# A minibinder for a Paenibacillus protein

The target is a copper amine oxidase-like N-terminal domain-containing protein from Paenibacillus, possibly represented here by a single domain. The site includes an exposed beta-strand edge, the neighboring sheet surface and a loop near the end of the chain.

Target sequence: MNDKIKGLILGLSIGSLLTGATAFAATGVNINVVTKKLSIYLDGSKKTSATGFIYKGTTYIPVKSAGTAIGKQVGLYGDSLYIGKQPTVKVSASQAVELVQKKYGPFSSGYIVEVDSESSTIYTVHVYEVVIDDQSTGVGHTATFNWYDVDKYTGAITPMFDF

Starting binder, 89 residues: MFELVFELKVIAKNKKVLKEAIKLAERKLKELKKRQKKGKFWRIGVKKEDDGYELSLTIYYNEEDEEIVKEGMKDIKEALEELIKEAEQ

Folding the sequences together gives this model.
Amino acid sequence: MNDKIKGLILGLSIGSLLTGATAFAATGVNINVVTKKLSIYLDGSKKTSATGFIYKGTTYIPVKSAGTAIGKQVGLYGDSLYIGKQPTVKVSASQAVELVQKKYGPFSSGYIVEVDSESSTIYTVHVYEVVIDDQSTGVGHTATFNWYDVDKYTGAITPMFDF
Amino acid sequence: MFELVFELKVIAKNKKVLKEAIKLAERKLKELKKRQKKGKFWRIGVKKEDDGYELSLTIYYNEEDEEIVKEGMKDIKEALEELIKEAEQ
Repeated sequence: MNDKIKGLILGLSIGSLLTGATAFAATGVNINVVTKKLSIYLDGSKKTSATGFIYKGTTYIPVKSAGTAIGKQVGLYGDSLYIGKQPTVKVSASQAVELVQKKYGPFSSGYIVEVDSESSTIYTVHVYEVVIDDQSTGVGHTATFNWYDVDKYTGAITPMFDF
Repeated sequence: MFELVFELKVIAKNKKVLKEAIKLAERKLKELKKRQKKGKFWRIGVKKEDDGYELSLTIYYNEEDEEIVKEGMKDIKEALEELIKEAEQ
């Protein structure tokens, strides 16, 4: 089992790169704009100024400036923008492991599932096994099945490799 | 038991480059394993950073393998940096 899963992980990594697993694509497009200073009014009263621009007939301003004008906090957490009430950190490291196990498990009994790194917004859950080549010396390595990024605020899971 | 540790770290801009770097790292570590005197244990770690991903390679070894490990890990780091530089132009 472990050798088959280890070979599968290595094969899928190579296959993903060779068989057209997601080509490196831009996640957005570049646009050219001319910035301008805008005065922002709420109900007839000037609240603040901000640098913005007009693109394809739409006026864009910093969302923080819009929030200031209406007296609301603004925060961006991954791909989610919050105006007003901000999210709180809701996921512990142990809950991140549980979420990964629930969505992508059960994993074989030989696998270790743990948070082995984190950022301000993400736990990285590492699913791996320890392959020992020589029990008397401990020579060996970790063999990764996958890494999963778990958002600390939403619990959303993004796998490193798609299986 | 291993008494010494060597760790290297590189930054990949995005997940696609990171996956290529992981594949290269695994291949190079397997090649390095063939040169052992007492043997070694290695692991690969990933950490999400604000400006990309940090790939870490950690190798545990004994004094008898120190020159092999130092030379090998230097070569691996250079190969990873070259791959990342070319992929991120």

Initially, the binder's second strand pairs with target Gly140 and Thr142, while its first helix lies against target Trp147, Met160 and Phe161. All structures and binding changes here are computed predictions, unconfirmed by measurement. Each mutant is made from, and compared with, the best design so far, called the baseline.

## The binder's sheet and its pairing edge

Would methionine in place of Lys40 strengthen the binder's predicted grip on the target?

Yes, it strengthens predicted binding, and this mutant becomes the baseline. Position 40, on the second strand, hydrogen-bonds backbone to backbone with target Gly140 with either side chain. The pose shifts: binder Lys33 gains packing against target Val139 and Gly140 and a hydrogen bond to His141, while binder Phe2 leaves Val139. An uncharged side chain may suit position 40 better, though its own contacts do not explain the gain.

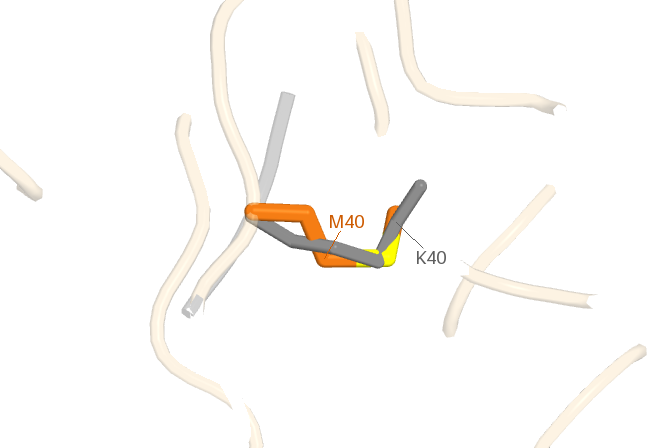
Methionine (orange) in place of Lys40 (gray), with the old binder laid onto the new pose; target residues, blue in other close-ups, are too distant to appear. Dashes in these pictures mark polar contacts in a single prediction; the discussion ignores those that don't recur across predictions.

If the baseline acquires glutamine in place of Lys9, which way does modelled binding move?

Probably nowhere; it stays flat, and the baseline stands. Neither side chain at this first-strand position keeps in contact with the target, so removing the charge has no evident interaction to disturb.

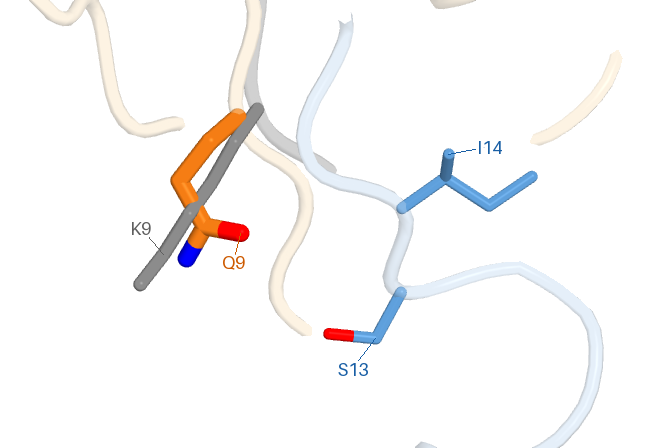
Glutamine in place of Lys9, shown with target Ser13 and Ile14.

Judge the mutant with threonine in place of Glu7: does predicted binding drop?

No, it holds steady, and the edit is not kept. Threonine generally suits beta strands, but this first-strand position has no lasting target contact before or after the edit.

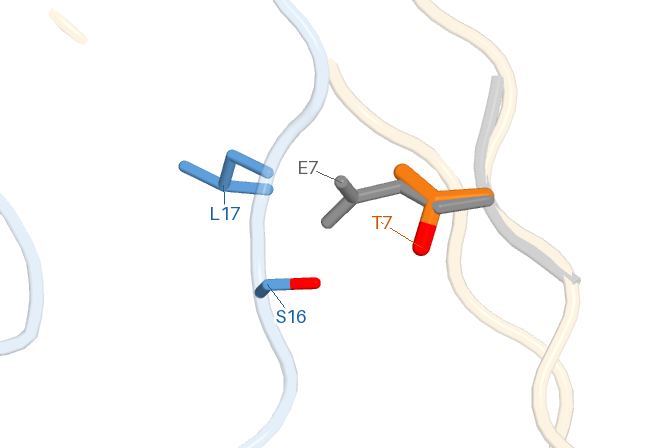
Threonine in place of Glu7, with target Ser16 and Leu17 and the old binder laid onto the new pose.

Is tyrosine in place of Trp42 a good or bad idea for predicted binding?

A good idea: computed affinity rises, and Tyr42 joins the baseline. Both aromatic residues rest against target His141, and both hydrogen-bond through the second strand's backbone to target Gly140 and Thr142. The smaller ring may settle more comfortably in the shifted pose, but the unchanged contacts leave the cause open.

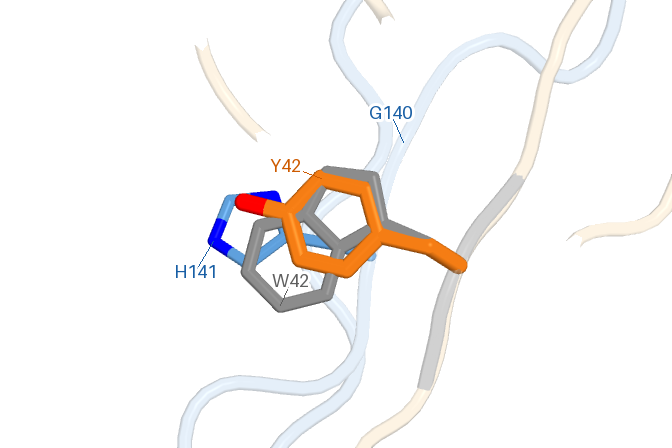
Tyrosine in place of Trp42, with target Gly140 and His141 and the old binder laid onto the new pose.

## The first helix and the strands beside it

Do arginine in place of Lys15, glutamine in place of Lys19, glutamate in place of Arg43 and glutamate in place of Asp75 together cost any predicted binding?

No, the mutant is predicted to gain binding, and all four edits enter the baseline. On the first helix, Arg15 retains lysine's hydrogen bond to the backbone of target Pro159 and adds one to that of Met160, as its branched, donor-rich tip allows. Gln19, like the lysine before it, bonds to the backbone of target Met160 and touches Phe161. Binder Ile22 now also packs against both of those residues.

On the second strand, Glu43 stays against target Thr142 but gives up arginine's salt bridge to target Asp116. Position 75, on the second helix, has no stable target contact in either form. A closer fit around the target's Met160 loop plausibly explains the gain, though no single edit can take the credit.

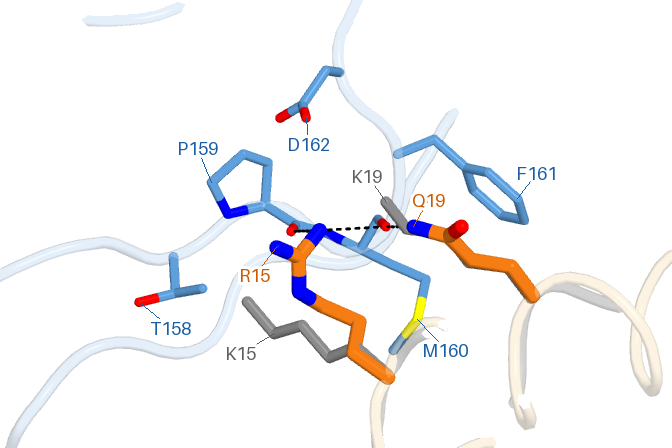
Arginine in place of Lys15 and glutamine in place of Lys19, with target Thr158 through Asp162 and the old binder laid onto the new pose.

Would tyrosine in place of Lys9 tighten the modelled grip?

No, predicted binding stays roughly where it is, and Lys9 remains. Where lysine has no regular partner, the ring only grazes target Leu18, Thr19 and Gly20, probably burying too little surface to matter.

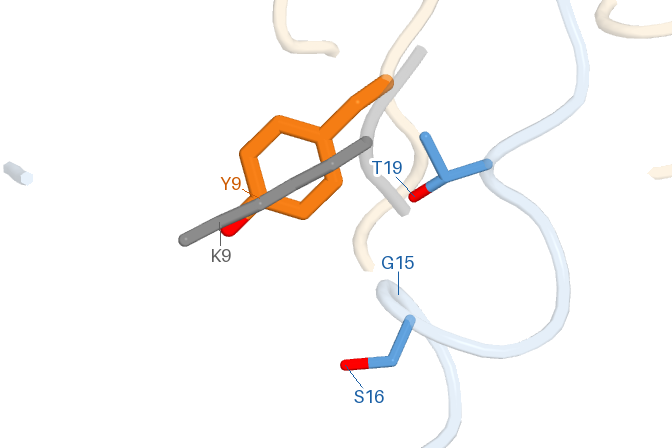
Tyrosine in place of Lys9, shown with target Gly15, Ser16 and Thr19.

Suppose the baseline takes arginine in place of Glu43: where does predicted binding go?

Most likely it stays level, so Glu43 is retained. The restored arginine lies against target Thr142, as glutamate does, without recovering the salt bridge to Asp116. Elsewhere, binder Lys77 meets target Thr19, and binder Arg15 loses its hydrogen bond to target Met160. This reversal suggests that the earlier four-edit gain does not depend on glutamate at position 43.

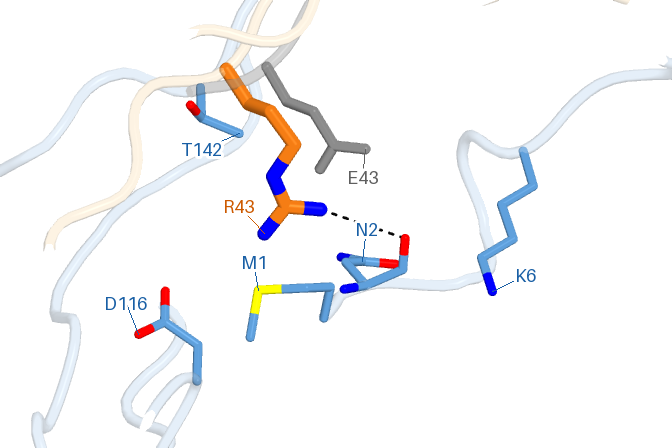
Arginine in place of Glu43, shown with target residues including Asp116 and Thr142.

Consider isoleucine in place of Met40: does computed binding fall?

No, it holds, and the baseline keeps Met40. The backbone bond to target Gly140 survives. Binder Lys33 and Gln36 lose touch with target Val139, Lys33 also loses its bond to target His141, and binder Phe2 regains Val139. Since these Lys33 contacts can go without a net predicted cost, they are a doubtful explanation for methionine's earlier benefit. A preference for a nonpolar residue over lysine would fit both mutants.

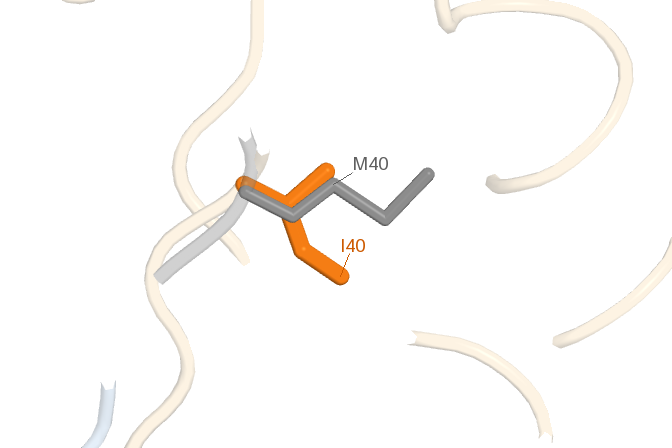
Isoleucine in place of Met40, with the old binder laid onto the new pose and no target residue near enough to draw.

## Across the helix and strand contacts

Take arginine in place of Glu3, leucine in place of Phe6, valine in place of Gln19 and glutamine in place of Lys74: good or bad for predicted binding?

Bad; modelled binding drops, and the edits are set aside. Val19 packs against target Met160 and Phe161, but its side chain cannot supply glutamine's hydrogen bond to the Met160 backbone. On the first strand, position 6 trades target Leu12 for target Leu18, and position 3, previously free, pairs with the backbone of target Ile14. Binder Leu4 and Val5 also gain contacts along target Ile14 to Ser16, while binder Gln74 merely brushes target Leu18.

New contacts therefore do not guarantee a better prediction. The lost hydrogen bond or the missing ring at position 6 may outweigh them, but the edits are not tested separately.

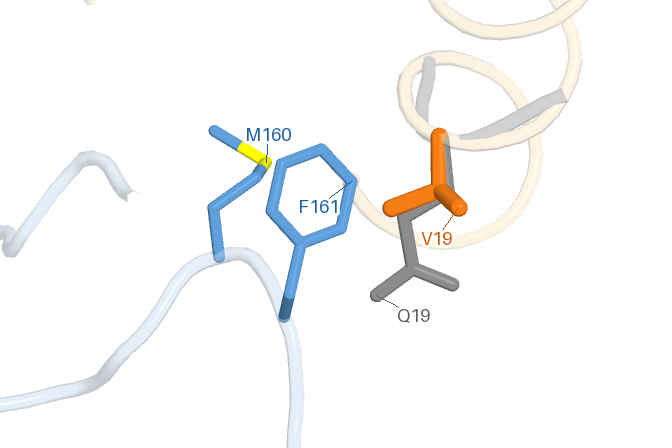
Valine in place of Gln19, with target Met160 and Phe161 and the old binder laid onto the new pose.

Is there a predicted cost to combining tyrosine in place of Leu4, alanine in place of Gly39, glutamine in place of Tyr42 and methionine in place of Ile44?

Yes, some predicted binding is lost, and the baseline is unchanged. Gln42 preserves the backbone pairing but no longer packs against target His141, and neighboring binder Phe41 loses target Ile132. Met44 still meets target Trp147, loop position 39 still only skims target Thr137 and Val139, and position 4 has no steady partner. Losing the aromatic ring at position 42 is a reasonable suspect, although the other edits could affect the binder's shape.

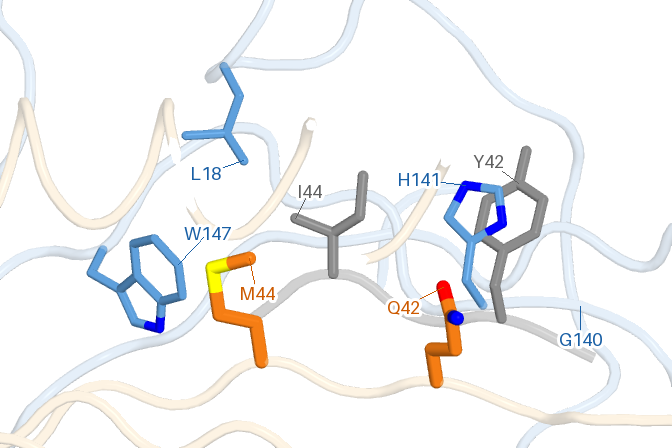
Glutamine in place of Tyr42 and methionine in place of Ile44, shown with target Leu18, Gly140, His141 and Trp147.

Would leucine in place of Met1, tyrosine in place of Phe6, glutamate in place of Leu18 and glutamate in place of Lys33 strengthen the binder's predicted hold?

No, the predicted hold weakens greatly, and none of the edits is kept. The mutant cannot be placed reliably on the target, so only the old contacts offer clues. Binder Leu18 rests against target Met160, a nonpolar partner poorly suited to a carboxylate. Binder Lys33 forms a salt bridge with target Asp133, which glutamate would be expected to repel. Either first-helix edit could be damaging. Binder Phe6 touches target Leu12 and may also matter, whereas binder Met1 has no persistent contact.

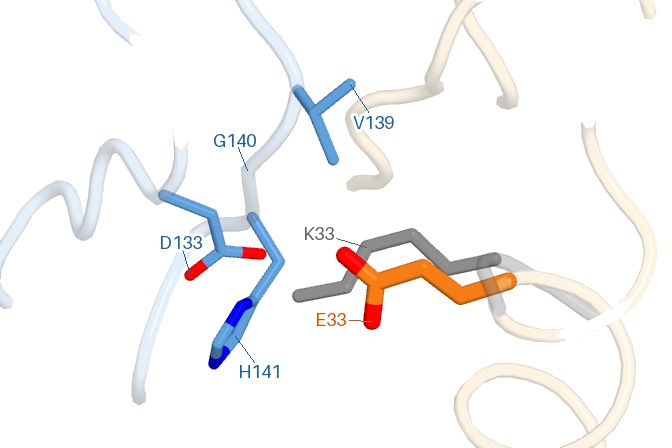
Glutamate in place of Lys33, with the mutant laid onto the baseline's pose beside target Asp133, Val139, Gly140 and His141.

If the baseline acquires threonine in place of Arg15, lysine in place of Gln36, aspartate in place of Glu43 and histidine in place of Tyr60, which way does modelled binding move?

Downward, most likely, so the baseline stays. Thr15 still touches target Met160 but lacks arginine's hydrogen bonds to the Pro159 and Met160 backbone, and binder Ile22 loses Met160 as well. Lys36 keeps the loop's contact with target Val139, Asp43 adds a hydrogen bond to target Thr142, and His60 on the third strand newly meets target Ile9. Binder Phe6 also gains target Leu17. One reading is that threonine is too short to secure the target loop and the additions cannot compensate, though this mutant does not isolate that edit.

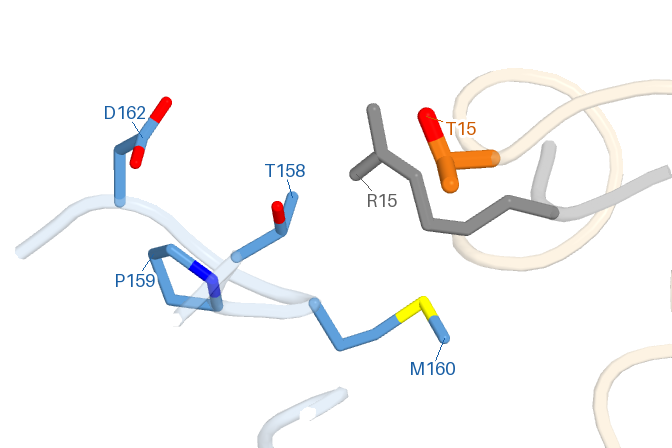
Threonine in place of Arg15, shown with target Thr158, Pro159, Met160 and Asp162.

Judge alanine in place of Glu54: does expected binding decline?

No, it is essentially unchanged, and Glu54 stays. This third-strand position makes no sustained target contact with either residue, which probably explains why its size and charge matter so little.

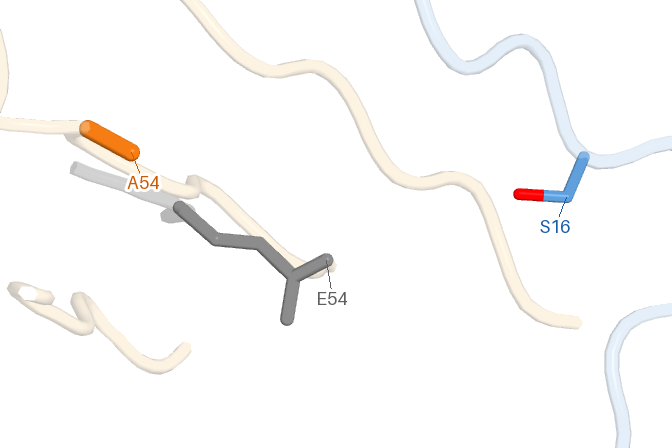
Alanine in place of Glu54, shown with target Ser16.

How about asparagine in place of Phe2, valine in place of Ile11, tyrosine in place of Arg15 and valine in place of Phe41: a good or bad idea for predicted binding?

A bad idea: predicted binding falls sharply, and the mutant is discarded. No dependable pose emerges. In the baseline, binder Phe41 nestles among target Ile5, Val130, Ile132, Gly140, His141 and Thr142, a space that valine would probably underfill. The mutant also replaces Arg15, which bonds to the target loop, and shrinks the residues touching target Gly138 and Leu17, so the loss cannot be assigned to position 41 alone.

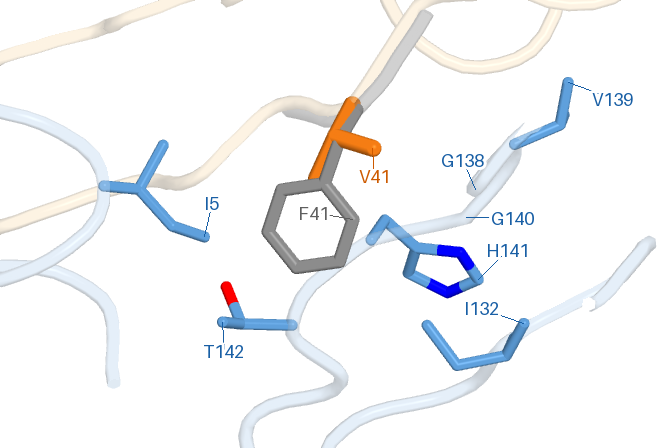
Valine in place of Phe41, with the mutant laid onto the baseline's pose among target residues including Ile5, Ile132, His141 and Thr142.

Do arginine in place of Lys9, lysine in place of Arg15, proline in place of Tyr42 and glycine in place of Lys74 cost anything in computed binding?

Yes, the predicted loss is large, and the edits are not carried forward. Pro42 still touches target His141, but the backbone bonds to target Gly140 and Thr142 disappear. Proline has no amide hydrogen and fits poorly in a paired strand, making it the likeliest cause among the four.

Lys15 also bonds to target Pro159 without bonding to Met160, binder Lys33 and Gln36 slip off target Val139, and Lys33 loses its bond to target His141. Positions 9 and 74 have no settled target contacts before or after, though glycine could loosen the second helix.

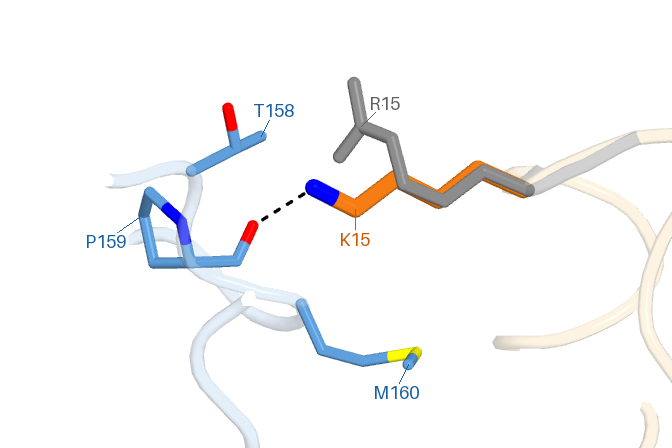
Lysine in place of Arg15, with target Thr158, Pro159 and Met160 and the old binder laid onto the new pose.

## The whole interface

The best design carries Arg15, Gln19, Met40, Tyr42, Glu43 and Glu75. It is predicted to bind far better than the starting binder, with a confidently modelled interface.

Final sequence: MFELVFELKVIAKNRKVLQEAIKLAERKLKELKKRQKKGMFYEIGVKKEDDGYELSLTIYYNEEDEEIVKEGMKEIKEALEELIKEAEQ

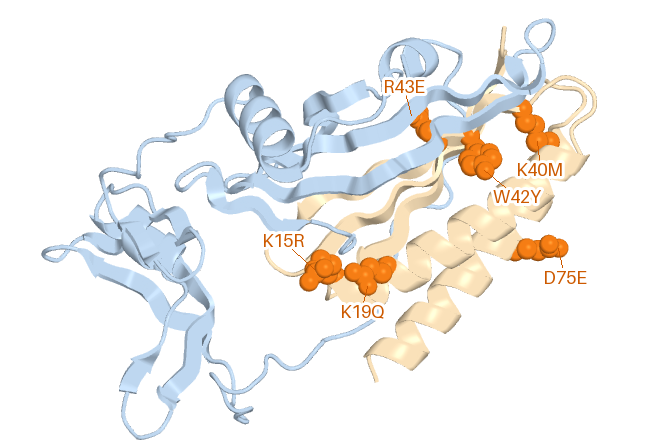
The final complex, with the target in pale blue, the binder in pale orange and side chains that differ from the start as orange spheres.

The predictions favor a binder whose second strand pairs with target Gly140 and Thr142. Along that strand, they favor a nonpolar residue over lysine at position 40 and tyrosine over tryptophan at position 42, beside target His141. The best design also keeps a large aromatic side chain at position 41 and hydrophobic Ile22, Ile44 and Val46 against target Trp147.

On the first helix, where the evidence comes from combined edits, the predictions favor long hydrogen-bond donors at positions 15 and 19 for the target's Pro159 and Met160 backbone, a hydrophobic residue at position 18, and a positive charge at position 33 facing target Asp133. Binder positions 7, 9, 43 and 54 are indifferent to the single edits tried.

The same predictions argue against proline in the pairing strand, loss of the rings at positions 41 and 42, short side chains at positions 15 and 19, and acidic residues at positions 18 and 33, although each of these is tested only alongside other edits.